Mutating an antibody Fv against a (2Fe-2S)-binding protein

The target, a (2Fe-2S)-binding protein from Actinomycetota: MAASKVATLGELTDAVPHRVEVDGVPVCLVRFGDEVKAIHDTCSHQEWSLTDGGTVYGNEVECSLHGSAFDLDDGRPSSLPATRPIPTFAVEIDGDAVLLDVHAPTNDAPFPDH

The starting Fv, each chain numbered sequentially: VH: QVQLQESGPGLVQPSQSLSITCTVSGFSLTSYLMHWVRQSPGKGLEWLGVIINEGATRYNAAFISRLSISKDNSKSQVFFKMNSLQTNDTAIYFCVRADYRSIAMDYWGQGTLVTVSA VL: DVLMTQTPLSLPVSLGDQASISCRSSQTIERISGNTYLEWYLQKPGQSPKLLIYKVSNRFSGVPDRFSGSGSGTDFTLKISRVEAADLGVYYCFQGGQGPQTFGGGTKLEIK

Structure prediction before any mutation:
Amino acid sequence: MAASKVATLGELTDAVPHRVEVDGVPVCLVRFGDEVKAIHDTCSHQEWSLTDGGTVYGNEVECSLHGSAFDLDDGRPSSLPATRPIPTFAVEIDGDAVLLDVHAPTNDAPFPDH
Amino acid sequence: QVQLQESGPGLVQPSQSLSITCTVSGFSLTSYLMHWVRQSPGKGLEWLGVIINEGATRYNAAFISRLSISKDNSKSQVFFKMNSLQTNDTAIYFCVRADYRSIAMDYWGQGTLVTVSA
Amino acid sequence: DVLMTQTPLSLPVSLGDQASISCRSSQTIERISGNTYLEWYLQKPGQSPKLLIYKVSNRFSGVPDRFSGSGSGTDFTLKISRVEAADLGVYYCFQGGQGPQTFGGGTKLEIK
């Protein structure tokens, strides 16, 4: 599958996690100026949504439930209690369009069972 | 041009509260972390806290019971309030901008001296 | 809290000398992800601190290449290859990786 438009830059606020759903996959988008990072929206600890109250600090997003954090480049947990990575996706910016392909993750993290 | 300017009371009596306003220009508060740091002869540089996103805060545990940081994005202002000041709270107080991603504190205000004296 | 210990406390130099400043943390400041948020600041007399180095070894914009940072684990170093008068002042290391964020006690770079 090819990358598809999932958002516009204008609807993303810098460092505020933004949820989109692409082919049934929930994705957490984080904007930093003209760059956007994309990770699966489900915390690997207890499957809480990262965009539901999640906090960006450094190159990571922290889950609001128990404080697990994940690196935005490779999806690896950067703080406990999570110990498993989450899927990451490449993002292309074309004009104001944010493009990604959820079928082409950039790491080998397993998708959540659900 | 990035600018940060602290505005505080200068002199505070013991047990009173301190309020400092940081007014920024040249960038949007929605795009950066904003830290508070103080500097005193006895303790050097001390990190006090940071405001993240639209109100998420992290405070130094030594100050958490008496410290509050907030902001108004539309006014380009960050607010610092600390209760129950004592003489050892005498310091220069800085507001500091930081990049969300590197968390590096890249631009500091000039600082405002707060003296706590009976 | 993570204690950041700087040595020496005072470093007298002649202009043109190489200077080396050490910063040691009481525990690792590396995030599990591998990021190490170790920074160096210079405070000149009467001024606010200014960022020199972030993430151990990255020079901030406009910082001369005679400044270099290195280190890992708990041991970090700032080097100045040829000290100039503009480099005199107090150098601070800082860690932002473990809460609460903490500064070193400072190293004064001064003329012999």

All structures and binding effects here are computed, and none is measured.

Problem 1. Heavy L33 and light Q101 contact target Y57, light S33 meets target D71, R76 and S78, and light Y37 grazes target G58 and N59. How does heavy L33→F + light S33→D + light Y37→D + light Q101→M fare?

Solution. It underperforms badly in silico, with no reliable pose. The new aspartates may be repelled by this acidic surface, though no single mutation can be blamed.

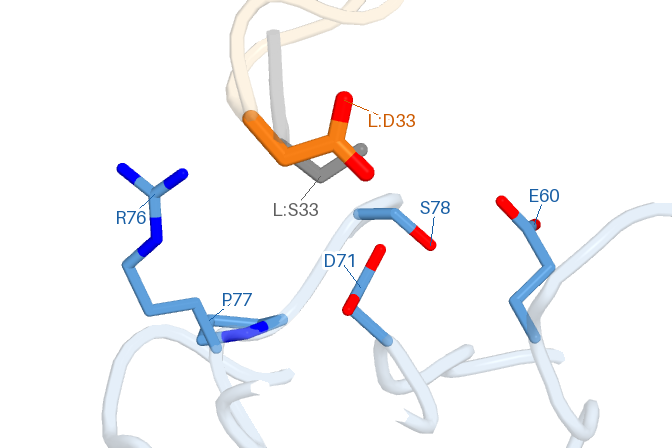
Light S33→D overlaid on the earlier pose near target E60, D71, R76 and S78, with the old side chain gray, the new one orange and target residues blue. Here and below, any dashes link polar atoms that lie close in one sampled model; the text goes by what most predictions agree on, which may be fewer bonds.

Problem 2. Light R31 pairs with target E60, light N35 hydrogen-bonds to target D71, and light G96 brushes target Y57. What follows from light R31→Y + S33→L + N35→R + G96→V?

Solution. The mutant is predicted to bind more weakly, and its placement is uncertain. Losing a salt bridge and enlarging small residues could both contribute.

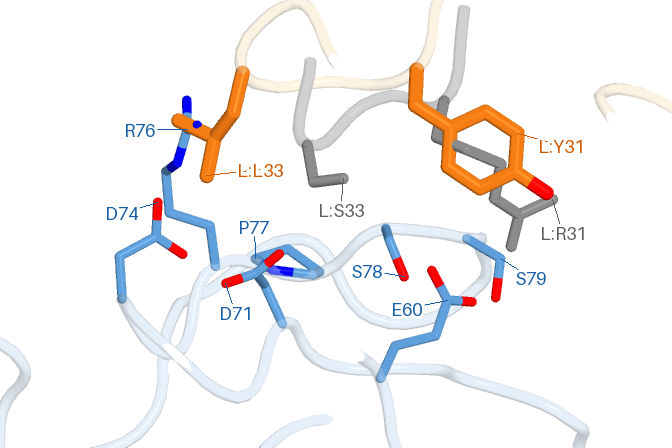
Light S33→L and R31→Y overlaid on the earlier pose near target E60, D71 and S78.

Problem 3. Heavy T30 and N53 skim the target's T13–A15 loop. Heavy I52 rests on target T55 and Y57, while heavy R58 touches Y57 and pairs with target E62. What about heavy T30→P + I52→V + N53→Y + R58→A?

Solution. It comes out far behind in the prediction, without a dependable pose. Alanine cannot keep the salt bridge, which is one possible cause.

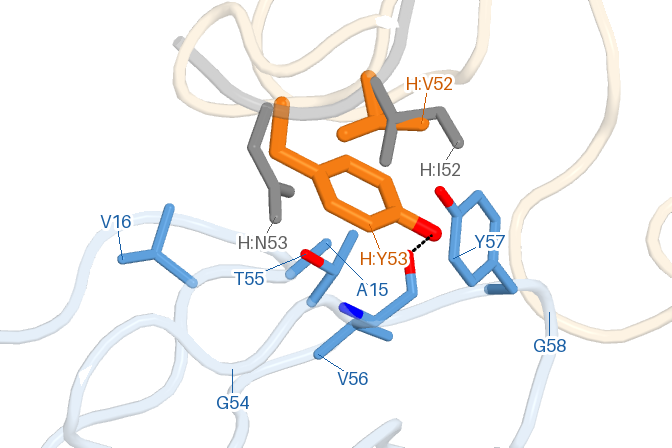
Heavy N53→Y and I52→V beside target A15, T55 and Y57.

Problem 4. Heavy Y100 lies against target A15 and F32, heavy I103 against target Y57, and light I32 against target S78. How does heavy I52→F + heavy Y100→K + heavy I103→L + light I32→L compare?

Solution. The model finds it much less likely to bind and cannot place it reliably. Lysine may suit the nonpolar patch poorly.

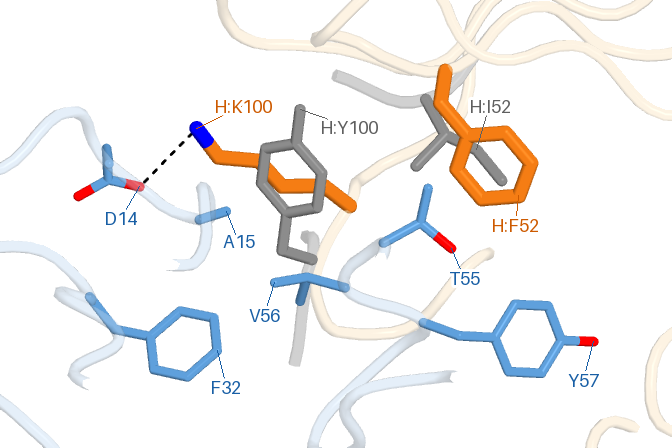
Heavy Y100→K and I52→F beside target A15, F32 and Y57.

Problem 5. Heavy I103 leans on target Y57. What does heavy I103→V do alone?

Solution. It is inferior by the score, with an uncertain pose. In this background, the lost carbon may help support the ring. The starting design remains the incumbent.

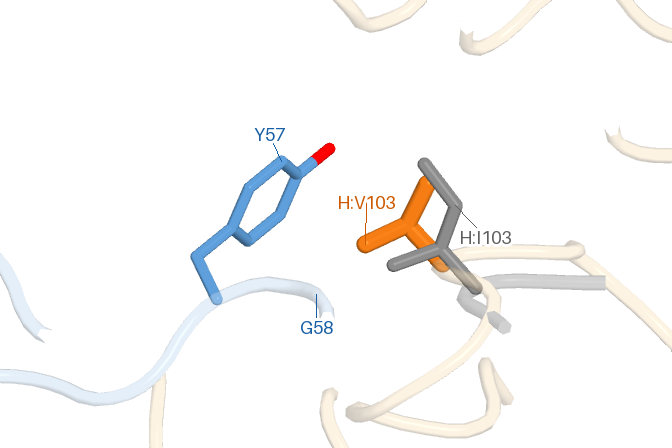
Heavy I103→V beside target Y57 and G58.

Problem 6. Light I32 touches target S78, and light G97 has no lasting contact. What happens with light I32→S + G97→R?

Solution. The mutant outperforms the incumbent in silico and replaces it. Light S32 makes a backbone hydrogen bond with target S78. Light R97 lies along target Y57, bonds to its backbone and forms salt bridges with target E60 and E62. That charge pairing plausibly helps, although neither mutation is tested alone.

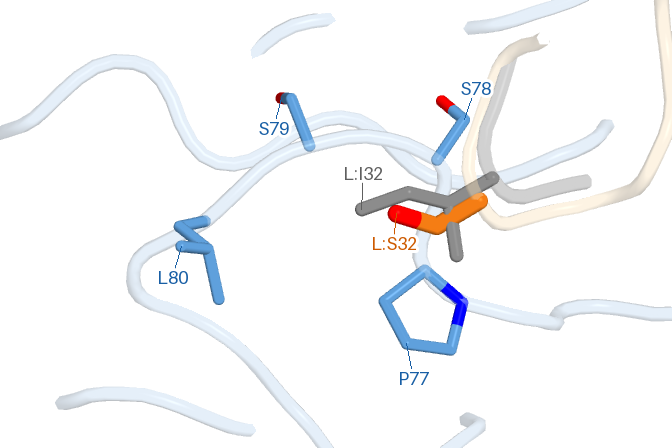
Light I32→S beside target P77, S78 and S79.

Problem 7. Heavy S31 hydrogen-bonds to target D14, and heavy L33 touches target Y57. Light R31 pairs with target E60, and light Y37 now bonds to the backbone of target N59. How does heavy S31→D + heavy L33→V + light R31→G + light Y37→F do?

Solution. Predicted binding is much weaker, and the pose shifts. Heavy D31 and light G31 have no stable contacts, and light F37 lacks the hydrogen bond. An acid near target D14 and a lost positive charge may both hurt.

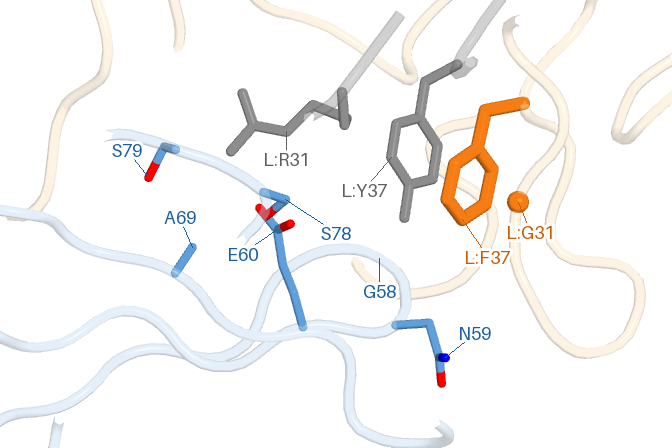
Light Y37→F and R31→G beside target G58, N59 and E60.

Problem 8. Light S32 holds target S78 through its backbone, and light Y37 meets target G58 and N59. What is the effect of light S32→Q + Y37→F?

Solution. The prediction is about level, so the incumbent stays. Light Q32 keeps the backbone bond, and light F37 still covers target G58. The tyrosine hydroxyl appears dispensable here.

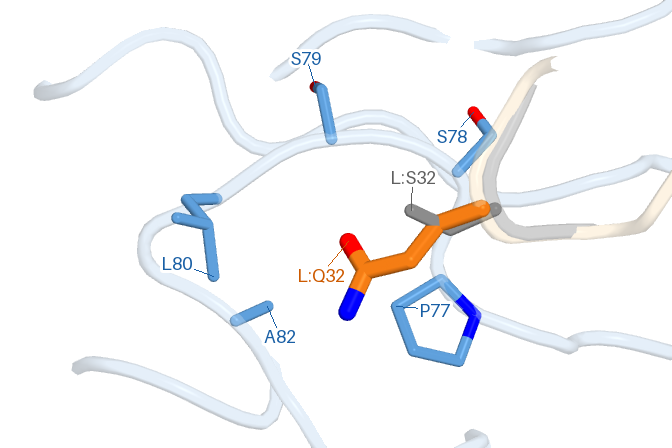
Light S32→Q beside target P77, S78 and S79.

Problem 9. Heavy I52 now only grazes target V56 and Y57, while the backbone of light S33 bonds to target R76. Where does heavy I52→T + light S33→P land?

Solution. It falls far behind in the prediction, with no trustworthy pose. Proline restricts the backbone and might distort the light-chain loop, but the threonine could also be responsible.

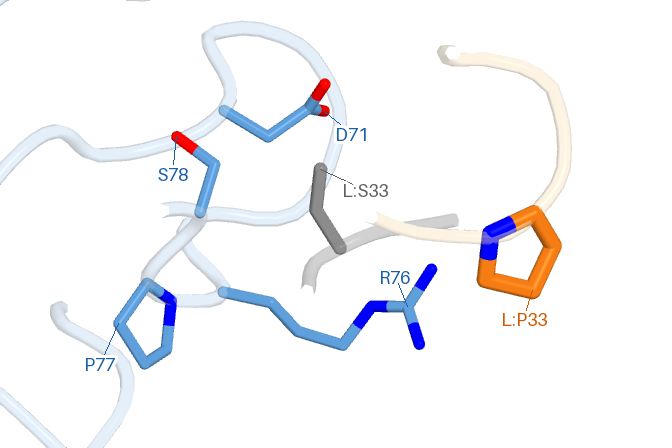
Light S33→P overlaid on the earlier pose near target D71, R76 and S78.

Problem 10. Heavy T30 only just reaches target D14. What does heavy T30→I change?

Solution. The mutant ties by the score and is not kept. Heavy I30 reaches target V16, but contacts with target D14, F32 and S78 are lost elsewhere, perhaps cancelling the gain.

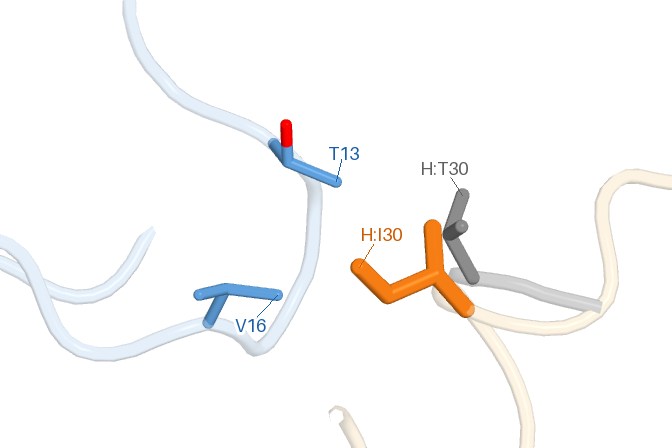
Heavy T30→I near target T13 and V16, with the old binder overlaid on the new pose.

Problem 11. Heavy N53 brushes target V16. Heavy I103, light G96 and light Q101 all contact target Y57. How does heavy N53→D + heavy I103→M + light G96→D + light Q101→S fare?

Solution. Binding is far less likely, by the model, and no pose is convincing. The mutant disturbs the surroundings of target Y57 and adds acids facing an acidic protein, either of which could matter.

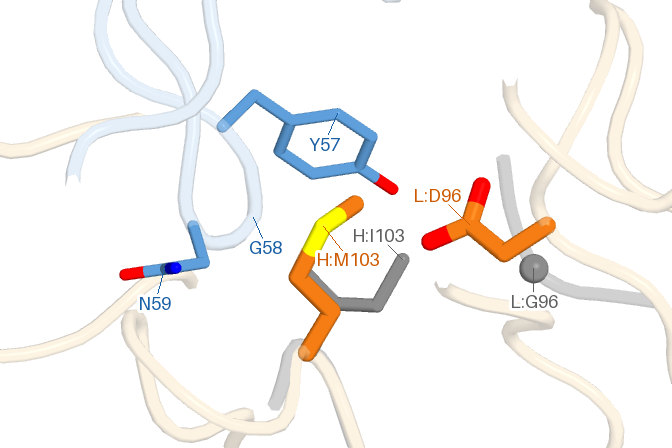
Heavy I103→M and light G96→D overlaid on the earlier pose near target Y57, G58 and N59.

Problem 12. Heavy Y100 sits against target A15 and F32, with a backbone bond to target G58. What does heavy Y100→F do?

Solution. It is predicted to bind more tightly and becomes the incumbent. Heavy F100 keeps those contacts, while heavy V50 regains target Y57 and light S33 regains target D71. The nonpolar patch probably prefers a ring without a hydroxyl.

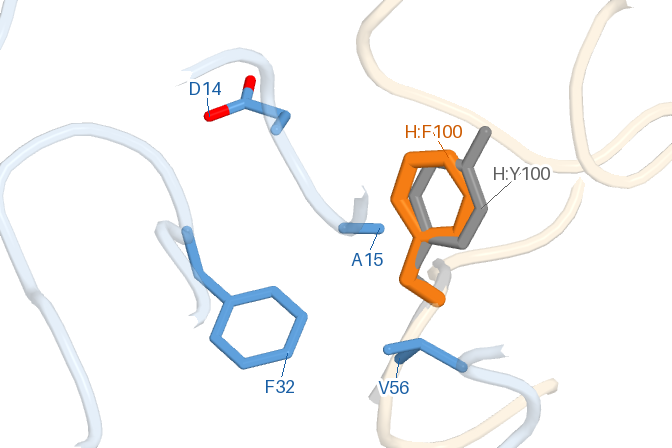
Heavy Y100→F beside target D14, A15 and F32.

Problem 13. Heavy I103 touches target Y57, and light S33 meets target D71, R76 and S78. How does heavy I103→V + light S33→G compare?

Solution. The two designs perform alike in silico, and the incumbent stays. Heavy V103 still reaches target Y57, and the backbone of light G33 bonds to target D74. Valine is thus tolerable in this setting, perhaps because the light-chain loop compensates.

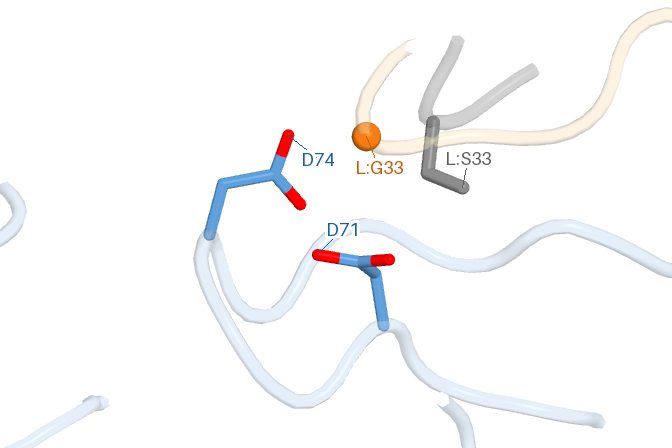
Light S33→G near target D71 and D74, with the old binder overlaid on the new pose.

Problem 14. Light N35 hydrogen-bonds to target D71, and heavy I103 contacts target Y57. What about heavy I103→V + light N35→D?

Solution. This mutant is far inferior by the score and has no reliable pose. Repulsion between light D35 and target D71 is the likelier cause, since the previous mutant tolerates the valine.

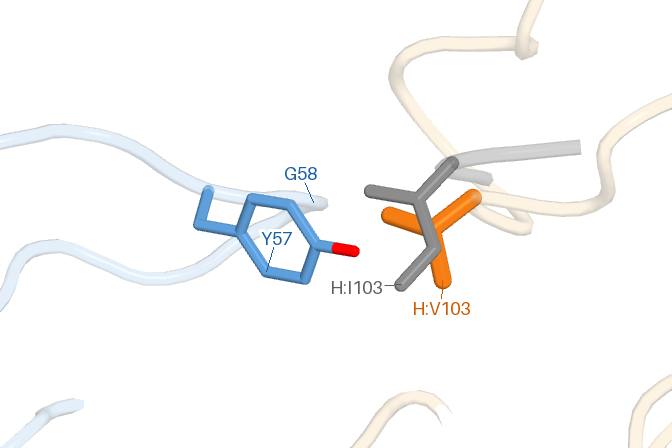
Heavy I103→V beside target Y57 and G58.

Problem 15. Heavy R101 lies against target F32 and N59 and forms a salt bridge with target E35. What does heavy R101→K do?

Solution. It underperforms in silico. Lysine keeps these contacts but sits near the positive target K37, and contacts with target T55, Y57 and S78 drop away elsewhere. These changes offer no firm explanation.

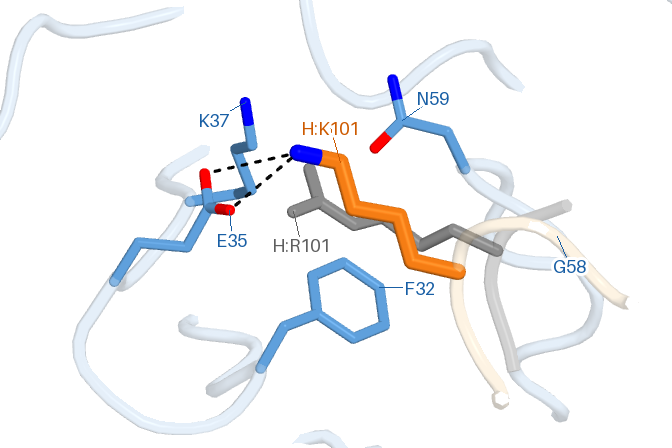
Heavy R101→K beside target F32, E35, K37 and N59.

Problem 16. Heavy L33 and I103 flank target Y57, heavy R101 pairs with target E35, and light S33 bonds to target R76. How does heavy L33→A + heavy R101→K + heavy I103→V + light S33→G fare?

Solution. It comes out ahead in the prediction and becomes the incumbent. Heavy A33 and V103 both touch target Y57, which gains a hydrogen bond from heavy H35. Heavy K101 keeps the salt bridge, light G33 bonds to target D74, and heavy N53 and E54 settle against target V16. Smaller side chains may let the surfaces fit together better. Lysine and valine each lose alone, so context seems to matter, and the alanine's share is not isolated.

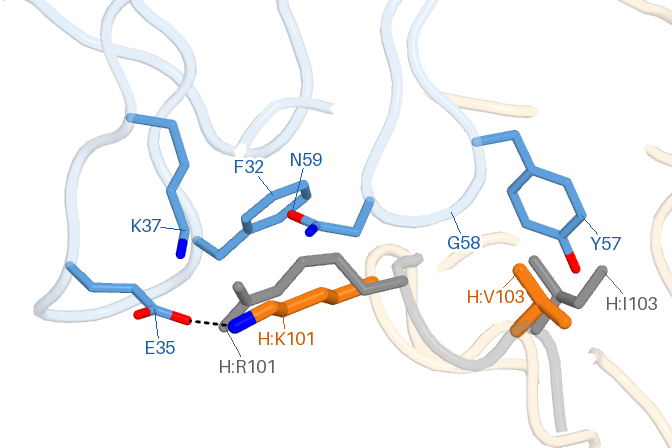
Heavy R101→K and I103→V beside target F32, E35, K37 and Y57.

This mutant is the best overall, with a confidently modelled interface and predicted binding far above the start. It carries heavy L33→A + Y100→F + R101→K + I103→V and light I32→S + S33→G + G97→R.

Its sequence: VH: QVQLQESGPGLVQPSQSLSITCTVSGFSLTSYAMHWVRQSPGKGLEWLGVIINEGATRYNAAFISRLSISKDNSKSQVFFKMNSLQTNDTAIYFCVRADFKSVAMDYWGQGTLVTVSA VL: DVLMTQTPLSLPVSLGDQASISCRSSQTIERSGGNTYLEWYLQKPGQSPKLLIYKVSNRFSGVPDRFSGSGSGTDFTLKISRVEAADLGVYYCFQGRQGPQTFGGGTKLEIK

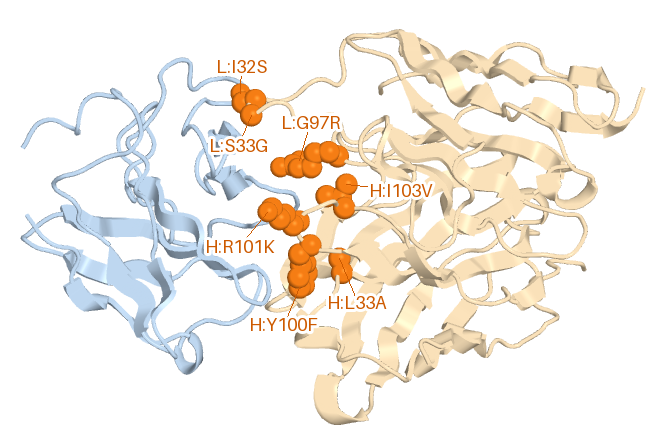
The final complex, with the target pale blue, the binder pale orange and side chains that differ from the start as orange spheres.

The predictions favor enclosing target Y57 with compact nonpolar side chains at heavy 33, 52 and 103, plus a hydrogen bond from heavy H35. They favor phenylalanine at heavy 100, against target A15 and F32. Positive charges should meet the target's glutamates: light R31 and R97 at E60, light R97 and heavy R58 at E62, and heavy 101 at E35, where lysine succeeds only alongside other mutations. Along the target's D71–S78 stretch, they favor serine or glutamine at light 32, glycine or serine at light 33, and neutral asparagine at light 35.

Avoid adding aspartates at this interface, removing the salt-bridging positive charges, or putting leucine or proline at light 33. Every mutant that does so falls behind in the prediction, though always with other mutations present.